The target was a cysteine-rich CPCC domain-containing protein from the Rhizobium/Agrobacterium group, with this sequence: MPKQESAAYRCPCCKSLTLHERAGYEICPVCYWEDDGQDDPYADQMRGGPNGMSLTQGRLNYKKYGAVEKRLKKHARKPTDDELPP

The starting binder was a helical minibinder of 75 residues: DLFMFLRQVRTYSQLIPKHLRPAERARASGQYFTSYRYIKTAERDVRILIAVLNGPDMAEAALDPDEKARRRAQQ

In silico complex, binder last:
Amino acid sequence: MPKQESAAYRCPCCKSLTLHERAGYEICPVCYWEDDGQDDPYADQMRGGPNGMSLTQGRLNYKKYGAVEKRLKKHARKPTDDELPP
Amino acid sequence: DLFMFLRQVRTYSQLIPKHLRPAERARASGQYFTSYRYIKTAERDVRILIAVLNGPDMAEAALDPDEKARRRAQQ
């Protein structure tokens, strides 16, 4: 398998170091948030996009379920040591 | 207006490959459900682009409610 460049950006939902760019519509493998560019200070806004919820709601769901939706937990995973939030 | 039309065409034309590349990476990594999710996002991009090409009313109907609200707020 071709080696992918190391992730350099933190997911705005779970803060794991899992993204290769911001606003690239990449799906975080830890929490399953698709990064459509939402971030602070606008996290409370319900915006269009693939997640169907505000970033604030995604963050709350991650704490509660281990993923942005309960049904997506089976596709999520724990962060590795290198991915851990600060 | 022609400016807004061209902007929308450019935006969605650029998003299609932006979602297909991660789908390929996910498939190559054995993450088949994630690859499927990226394919569905690219499918959405194609659907919206086709609607834009057919006219503003069709483009608006193709967006979900939150996308419509965001676009209106930007006007």
């Amino acid at each position: 398998m071709p080696k992918q460049e190391s992730a350099a950006y933190r997911c705005p939902c779970c803060k794991s170091l899992t993204l290769h760019e911001r606003a690239g519509y990449e799906i975080c493998p830890v929490c399953y948030w698709e990064d459509d560019g939402q971030d602070d200070p606008y996290a409370d806004q319900m915006r269009g996009g693939p997640n169907g919820m505000s970033l604030t709601q995604g963050r709350l769901n991650y704490k509660k379920y281990g993923a942005v939706e309960k049904r997506l937990k089976k596709h999520a995973r724990k962060p590795t040591d290198d991915e851990l939030p600060p | 207006d022609l400016f807004m039309f061209l902007r929308q065409v450019r935006t969605y034309s650029q998003l299609i490959p932006k979602h297909l590349r991660p789908a390929e990476r996910a498939r190559a990594s054995g993450q088949y459900f994630t690859s499927y999710r990226y394919i569905k996002t690219a499918e959405r991009d194609v659907r919206i682009l086709i609607a834009v090409l057919n006219g503003p009313d069709m483009a608006e109907a193709a967006l979900d409610p939150d996308e419509k609200a965001r676009r209106r707020a930007q006007q």

The site on the target centred on strand residues Y25, E26, I27, Y32 and E34, bordered by loop residues including Q4, E21, G24 and P29 and helical residues R71, L72 and H75. All structures and outcomes reflect a computational model's view of the interface, and none was measured in a laboratory.

Below, residues and positions belong to the binder unless assigned to the target. Initially, L15 and H19 of the first helix lay against target Y25, and R25 against target Q4. The second helix presented F33, T34, R37, Y38 and T41 to the target's strands.

The first mutant combined F to Y at position 33 with T to L at position 34, and predicted binding showed a gain over the starting design. Y33 retained the contacts with target Y32, L72 and H75. Whereas T34 had only hydrogen-bonded to target Y32, L34 bonded to it through the backbone and packed against target I27, P29 and Y32, a nonpolar patch that plausibly suits leucine. The binder shifted, separating H19 from target Y25 and breaking the T41 hydrogen bond to target E34. This mutant became the current lead.

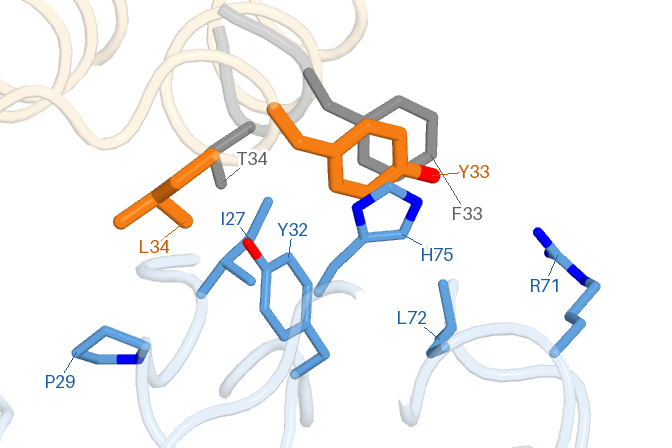
F to Y at position 33 and T to L at position 34, with old side chains gray, new ones orange, and target residues including I27, P29, Y32 and H75 blue. Here and below, any dashes link polar atoms that lie close in one sampled model; a bond that most other predictions lack is treated as absent in the text.

R to M at position 37 was computed to be about equivalent to the current lead and was not kept. Methionine held on to target Y32 but not I27, while a shift brought L15 onto target Y25. The positive charge appeared dispensable.

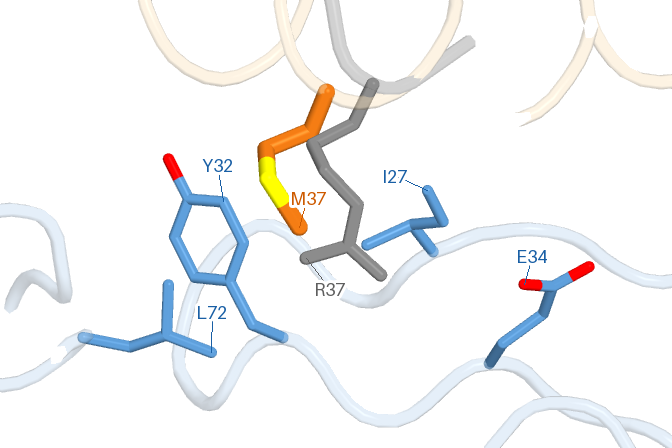
R to M at position 37, with target I27, Y32, E34 and L72.

With L to S at position 34, the binder was predicted to bind far less strongly. The model could not place it confidently, so no new contacts could be assigned. Small, polar serine was probably unable to cover target I27, P29 and Y32 as leucine had.

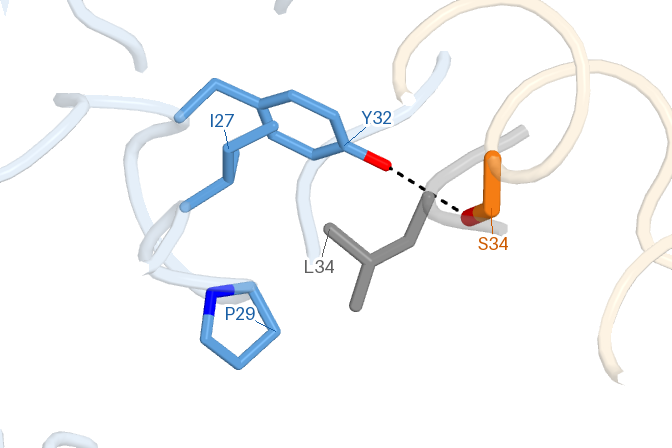
L to S at position 34, with target I27, P29 and Y32.

After Y to H at position 38 and T to A at position 41, the complex was expected to form far more readily. Histidine preserved the packing on target E26 and I27 and the hydrogen bond to the latter's backbone. T41 had only grazed target I27 and E34, and A41 only grazed the glutamate. The binder resettled, bringing L15 and H19 onto target Y25 and P22 onto target E26, while Y33 left target L72. A smaller side chain may have let the first helix approach. Both replacements were carried forward.

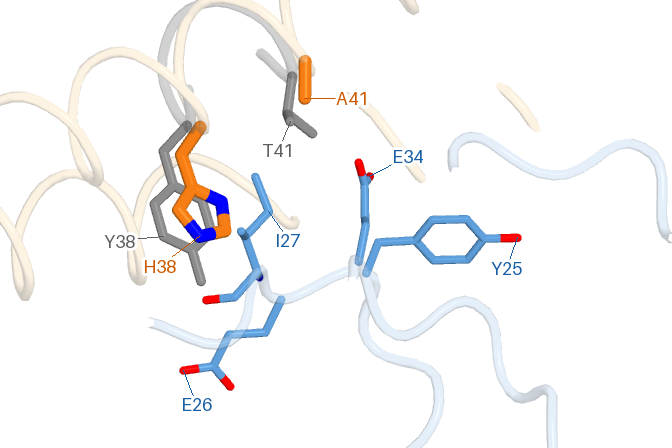
Y to H at position 38 and T to A at position 41, with target Y25, E26, I27 and E34.

Pairing K to H at position 18 with L to V at position 34 gave a predicted loss relative to the current lead. H18 hydrogen-bonded to target E21 and the target G24 backbone, but lacked lysine's salt bridge to that glutamate. The shorter valine no longer reached target I27. The pose also shifted, breaking a salt bridge between R44 and target E34. Either replacement could have been responsible.

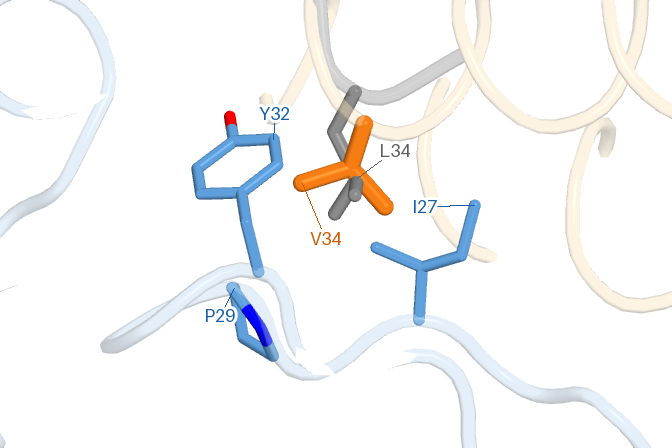
L to V at position 34, with target I27, P29 and Y32.

The mutant with R to Y at position 21 and R to N at position 25 was modelled as weaker than the current lead. Position 21 traded a hydrogen bond to target Q4 for packing on target M1. R25 had engaged target H20 and formed a salt bridge with target E26, whereas short, neutral asparagine merely brushed target Q4.

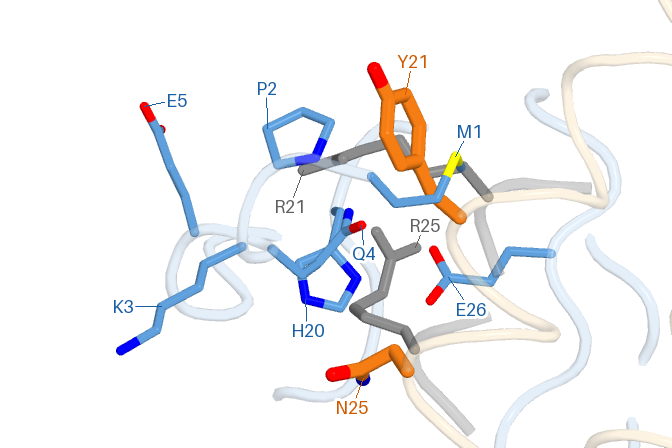
R to Y at position 21 and R to N at position 25, with target M1, Q4, H20 and E26.

When R to Y at position 21 accompanied R to H at position 25, the binder was again predicted to bind less strongly. Y21 scarcely met target Q4, and H25 rested on it without replacing arginine's bonds to target H20 and E26. Both mutants removed positive charge near acidic target residues, a possible shared cause.

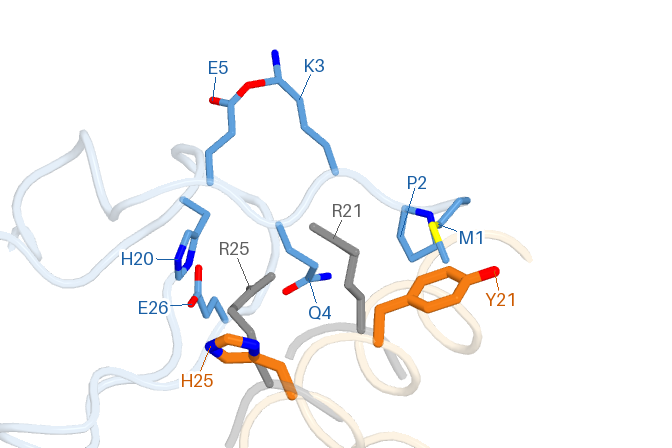
R to Y at position 21 and R to H at position 25, with target Q4, E5, H20 and E26.

Following Y to N at position 33 and L to F at position 34, the complex was expected to form far less readily. No reliable binding arrangement emerged. Asparagine may have been too small and polar to cover target Y32 and H75, or phenylalanine too bulky for the leucine's patch; the effects could not be separated.

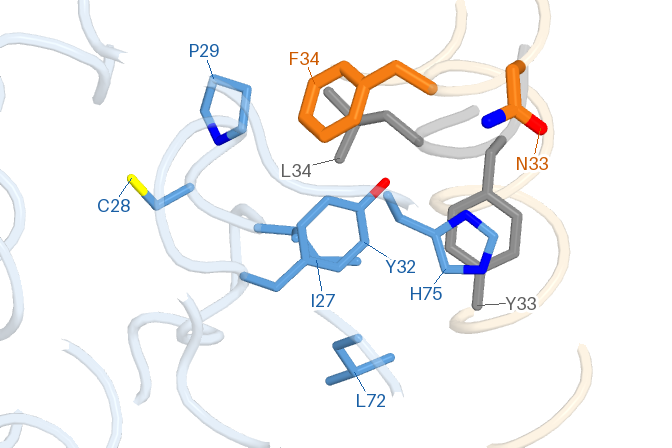
Y to N at position 33 and L to F at position 34, with target I27, P29, Y32 and H75.

For R to H at position 25 with R to E at position 70, the computed result was a loss in binding. Neither new residue held a stable target contact. R70, in the fourth helix, had only skimmed target G52, so losing the R25 bonds to target H20 and E26 seemed the likelier cause, although the charge reversal could have contributed.

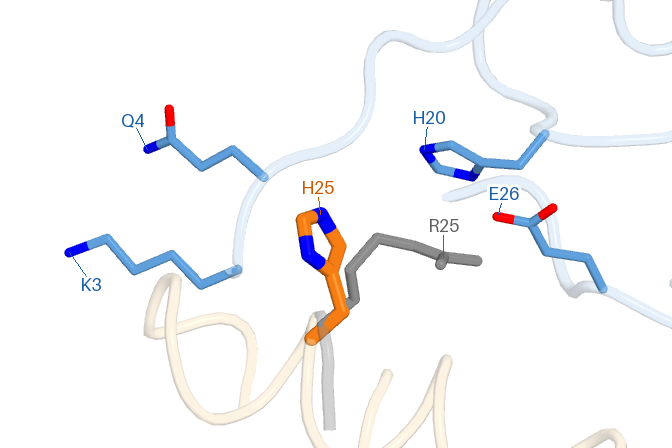
R to H at position 25, with target Q4, H20 and E26.

H to F at position 19 plus E to S at position 67 gave weaker predicted binding than the current lead. F19 still lay against target Y25, and position 67 had no lasting target contact in either form. Elsewhere, L15 left target Y25 and H38 left target E26, suggesting an indirect cost that contacts at the replaced positions did not explain.

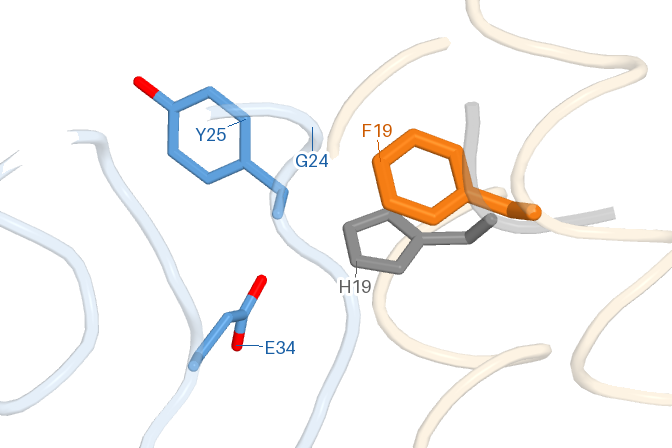
H to F at position 19, with target G24, Y25 and E34.

With K to S at position 18 and R to F at position 70, the binder was predicted to bind about as strongly, and the current lead stood. Serine gave up the salt bridge to target E21, and F70 did not engage the target. A new salt bridge between R21 and target E5 may have compensated.

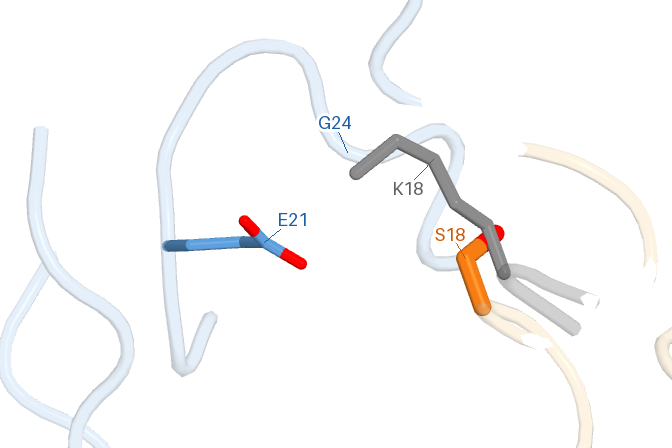
K to S at position 18, with target E21 and G24.

After Y to F at position 33, the complex was expected to form about as readily. Both rings packed against target Y32 and H75, suggesting that the hydroxyl added little. Tyrosine was retained.

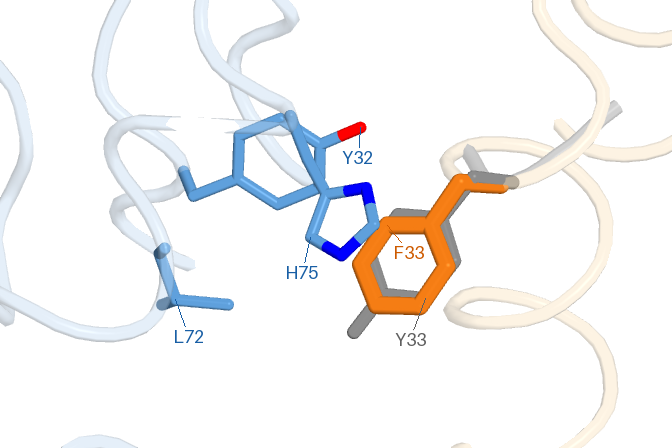
Y to F at position 33, with target Y32, L72 and H75.

H to Y at position 38 produced a predicted gain, and this mutant became the current lead. Tyrosine made the same contacts with target E26 and I27, perhaps filling the space better with its larger ring. R25 exchanged its hydrogen bond to target H20 for one to target Q4, and Y33 regained target L72, although H19 and P22 lost packing. The design now differed from the first mutant only by A41, which tied the earlier large gain to alanine.

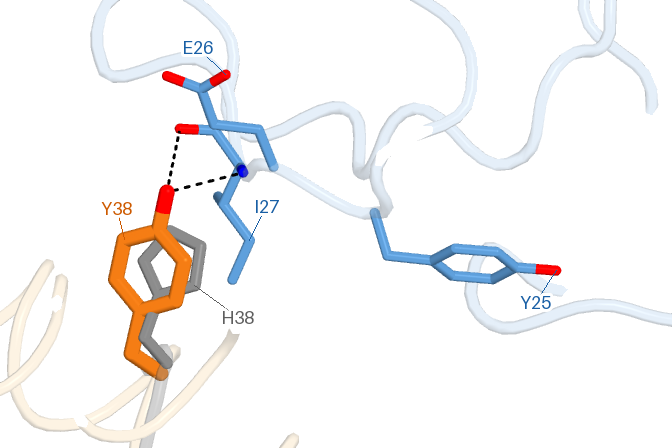
H to Y at position 38, with target Y25, E26 and I27.

Against this lead, R to H at position 25 with Y to F at position 38 was modelled as weaker. H25 kept the contacts with target Q4 and added target M1. F38 still packed on target E26 and I27 but, lacking a hydroxyl, lost the hydrogen bond to the strand's backbone. That was a plausible cost, though not one tested alone.

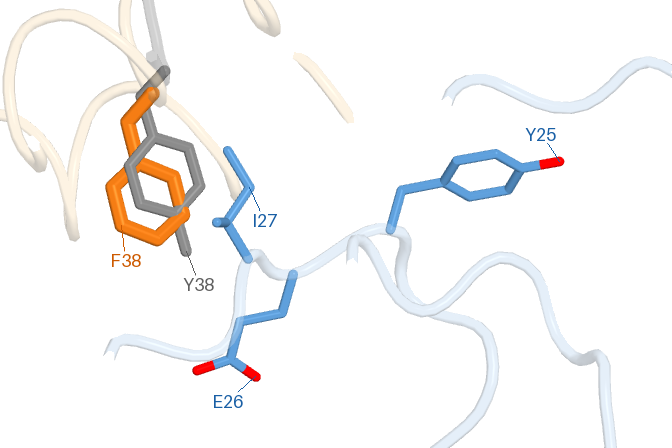
Y to F at position 38, with target Y25, E26 and I27.

Given Y to F at position 33, this lead too was predicted to bind about as strongly, and it was left unchanged. The ring still met target Y32, L72 and H75, and R37 gained contact with target L72. The repeated parity suggested that the first mutant had owed its gain mainly to L34.

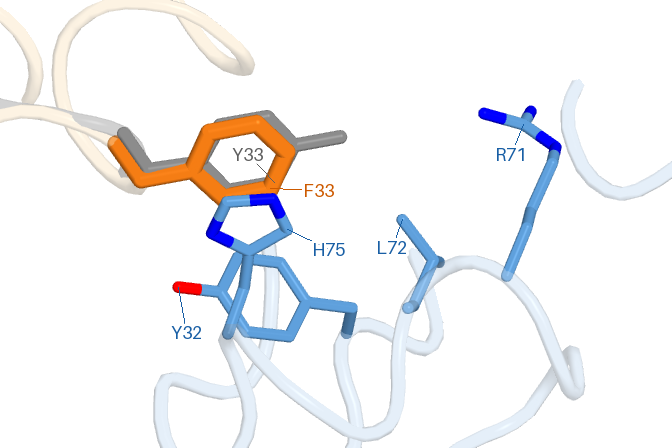
Y to F at position 33, with target Y32, R71, L72 and H75.

With Y to H at position 33 and R to L at position 44, the complex was expected to form less readily. Histidine stayed against target H75 and hydrogen-bonded to target Y32, but no longer packed on target Y32 or L72. Leucine could not replace the salt bridge from R44 to target E34. Either loss may have mattered.

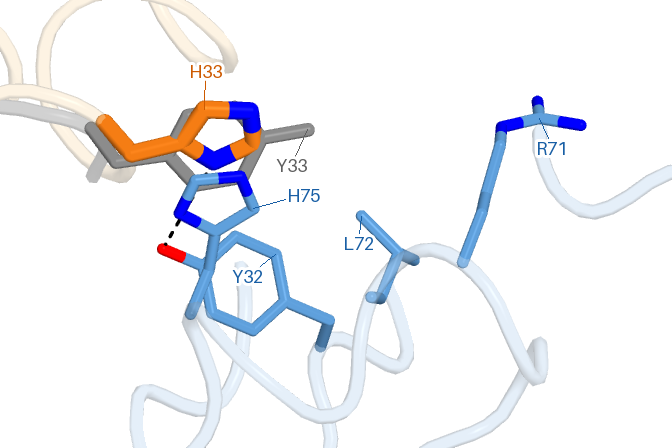
Y to H at position 33, with target Y32, R71, L72 and H75.

Combining Y to F at position 33 with R to M at position 37 resulted in approximate computed parity, and neither was adopted. F33 preserved the aromatic contacts, and M37 lay against target L72 as well as Y32. Position 37 apparently served through nonpolar packing, which either long side chain could supply.

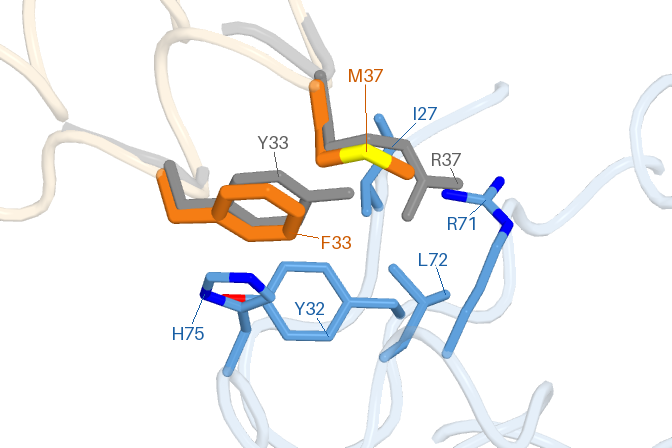
Y to F at position 33 and R to M at position 37, with target I27, Y32, L72 and H75.

The mutant carrying Y to N at position 38 and R to Y at position 44 was predicted to be weaker than the current lead. N38 hardly reached target I27, forfeiting the ring's packing and hydrogen bond, and Y44 lost hold of target E34. In the shifted pose, new contacts from R25 to target E26 and from R72 to target P50 and N51 apparently did not compensate.

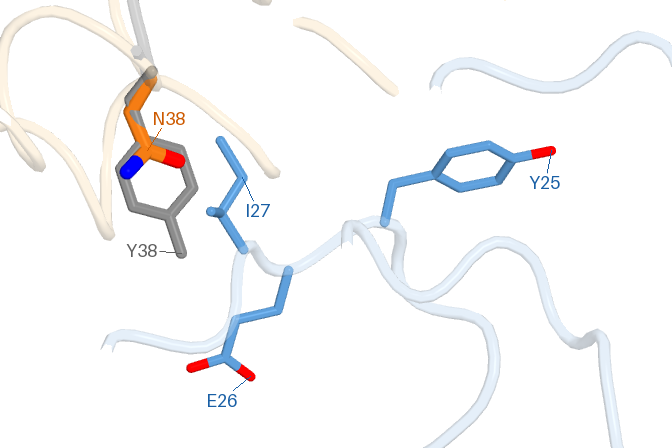
Y to N at position 38, with target Y25, E26 and I27.

With K to L at position 18 and L to V at position 34, the binder was expected to bind less strongly. L18 lost the salt bridge to target E21, and V34 again fell short of target I27. Because the mutant containing S18 had tolerated losing that bridge, valine was the more likely cause, although it was never tested alone.

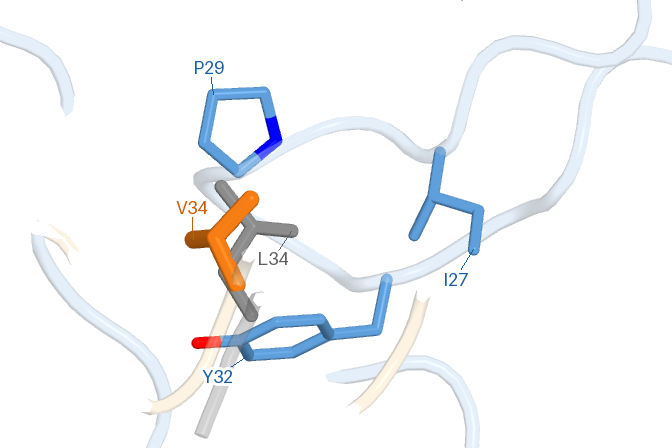
L to V at position 34, with target I27, P29 and Y32.

The best design overall carried F to Y at position 33, T to L at position 34 and T to A at position 41. Its interface was confidently modelled, and its predicted binding was far stronger than that of the start. Its sequence was: DLFMFLRQVRTYSQLIPKHLRPAERARASGQYYLSYRYIKAAERDVRILIAVLNGPDMAEAALDPDEKARRRAQQ

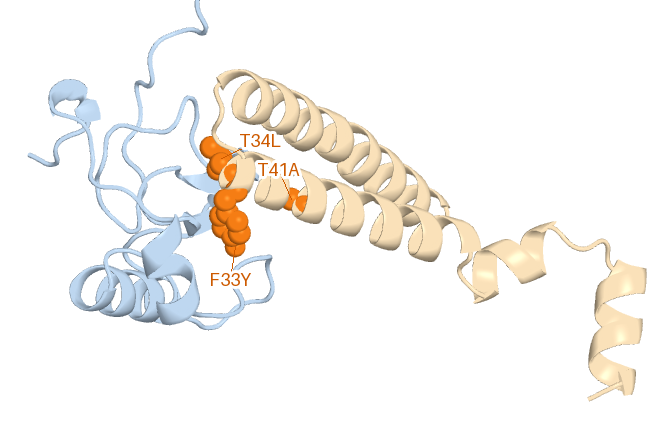
The final complex, with the target pale blue, the binder pale orange, and side chains that differ from the start as orange spheres.

The predictions favored an interface carried by the binder's second helix. Leucine at position 34 covered target I27, P29 and Y32, and tyrosine at position 38 packed on target E26 and I27 while hydrogen-bonding to the strand's backbone. Position 33 accepted tyrosine or phenylalanine against target Y32, L72 and H75, and position 37 accepted arginine or methionine. Alanine was preferred to threonine at position 41, possibly because it left the binder room to settle.

Around this core, the favored design kept L15 and H19 beside target Y25, R25 near target Q4, and R44 paired with target E34, while the K18 salt bridge to target E21 appeared less essential. The predictions argued most directly against serine at position 34. On the less direct evidence of paired replacements, they also disfavored valine or phenylalanine at 34, asparagine or histidine at 33, phenylalanine or asparagine at 38, phenylalanine at 19, and removal of the arginines at 25 and 44.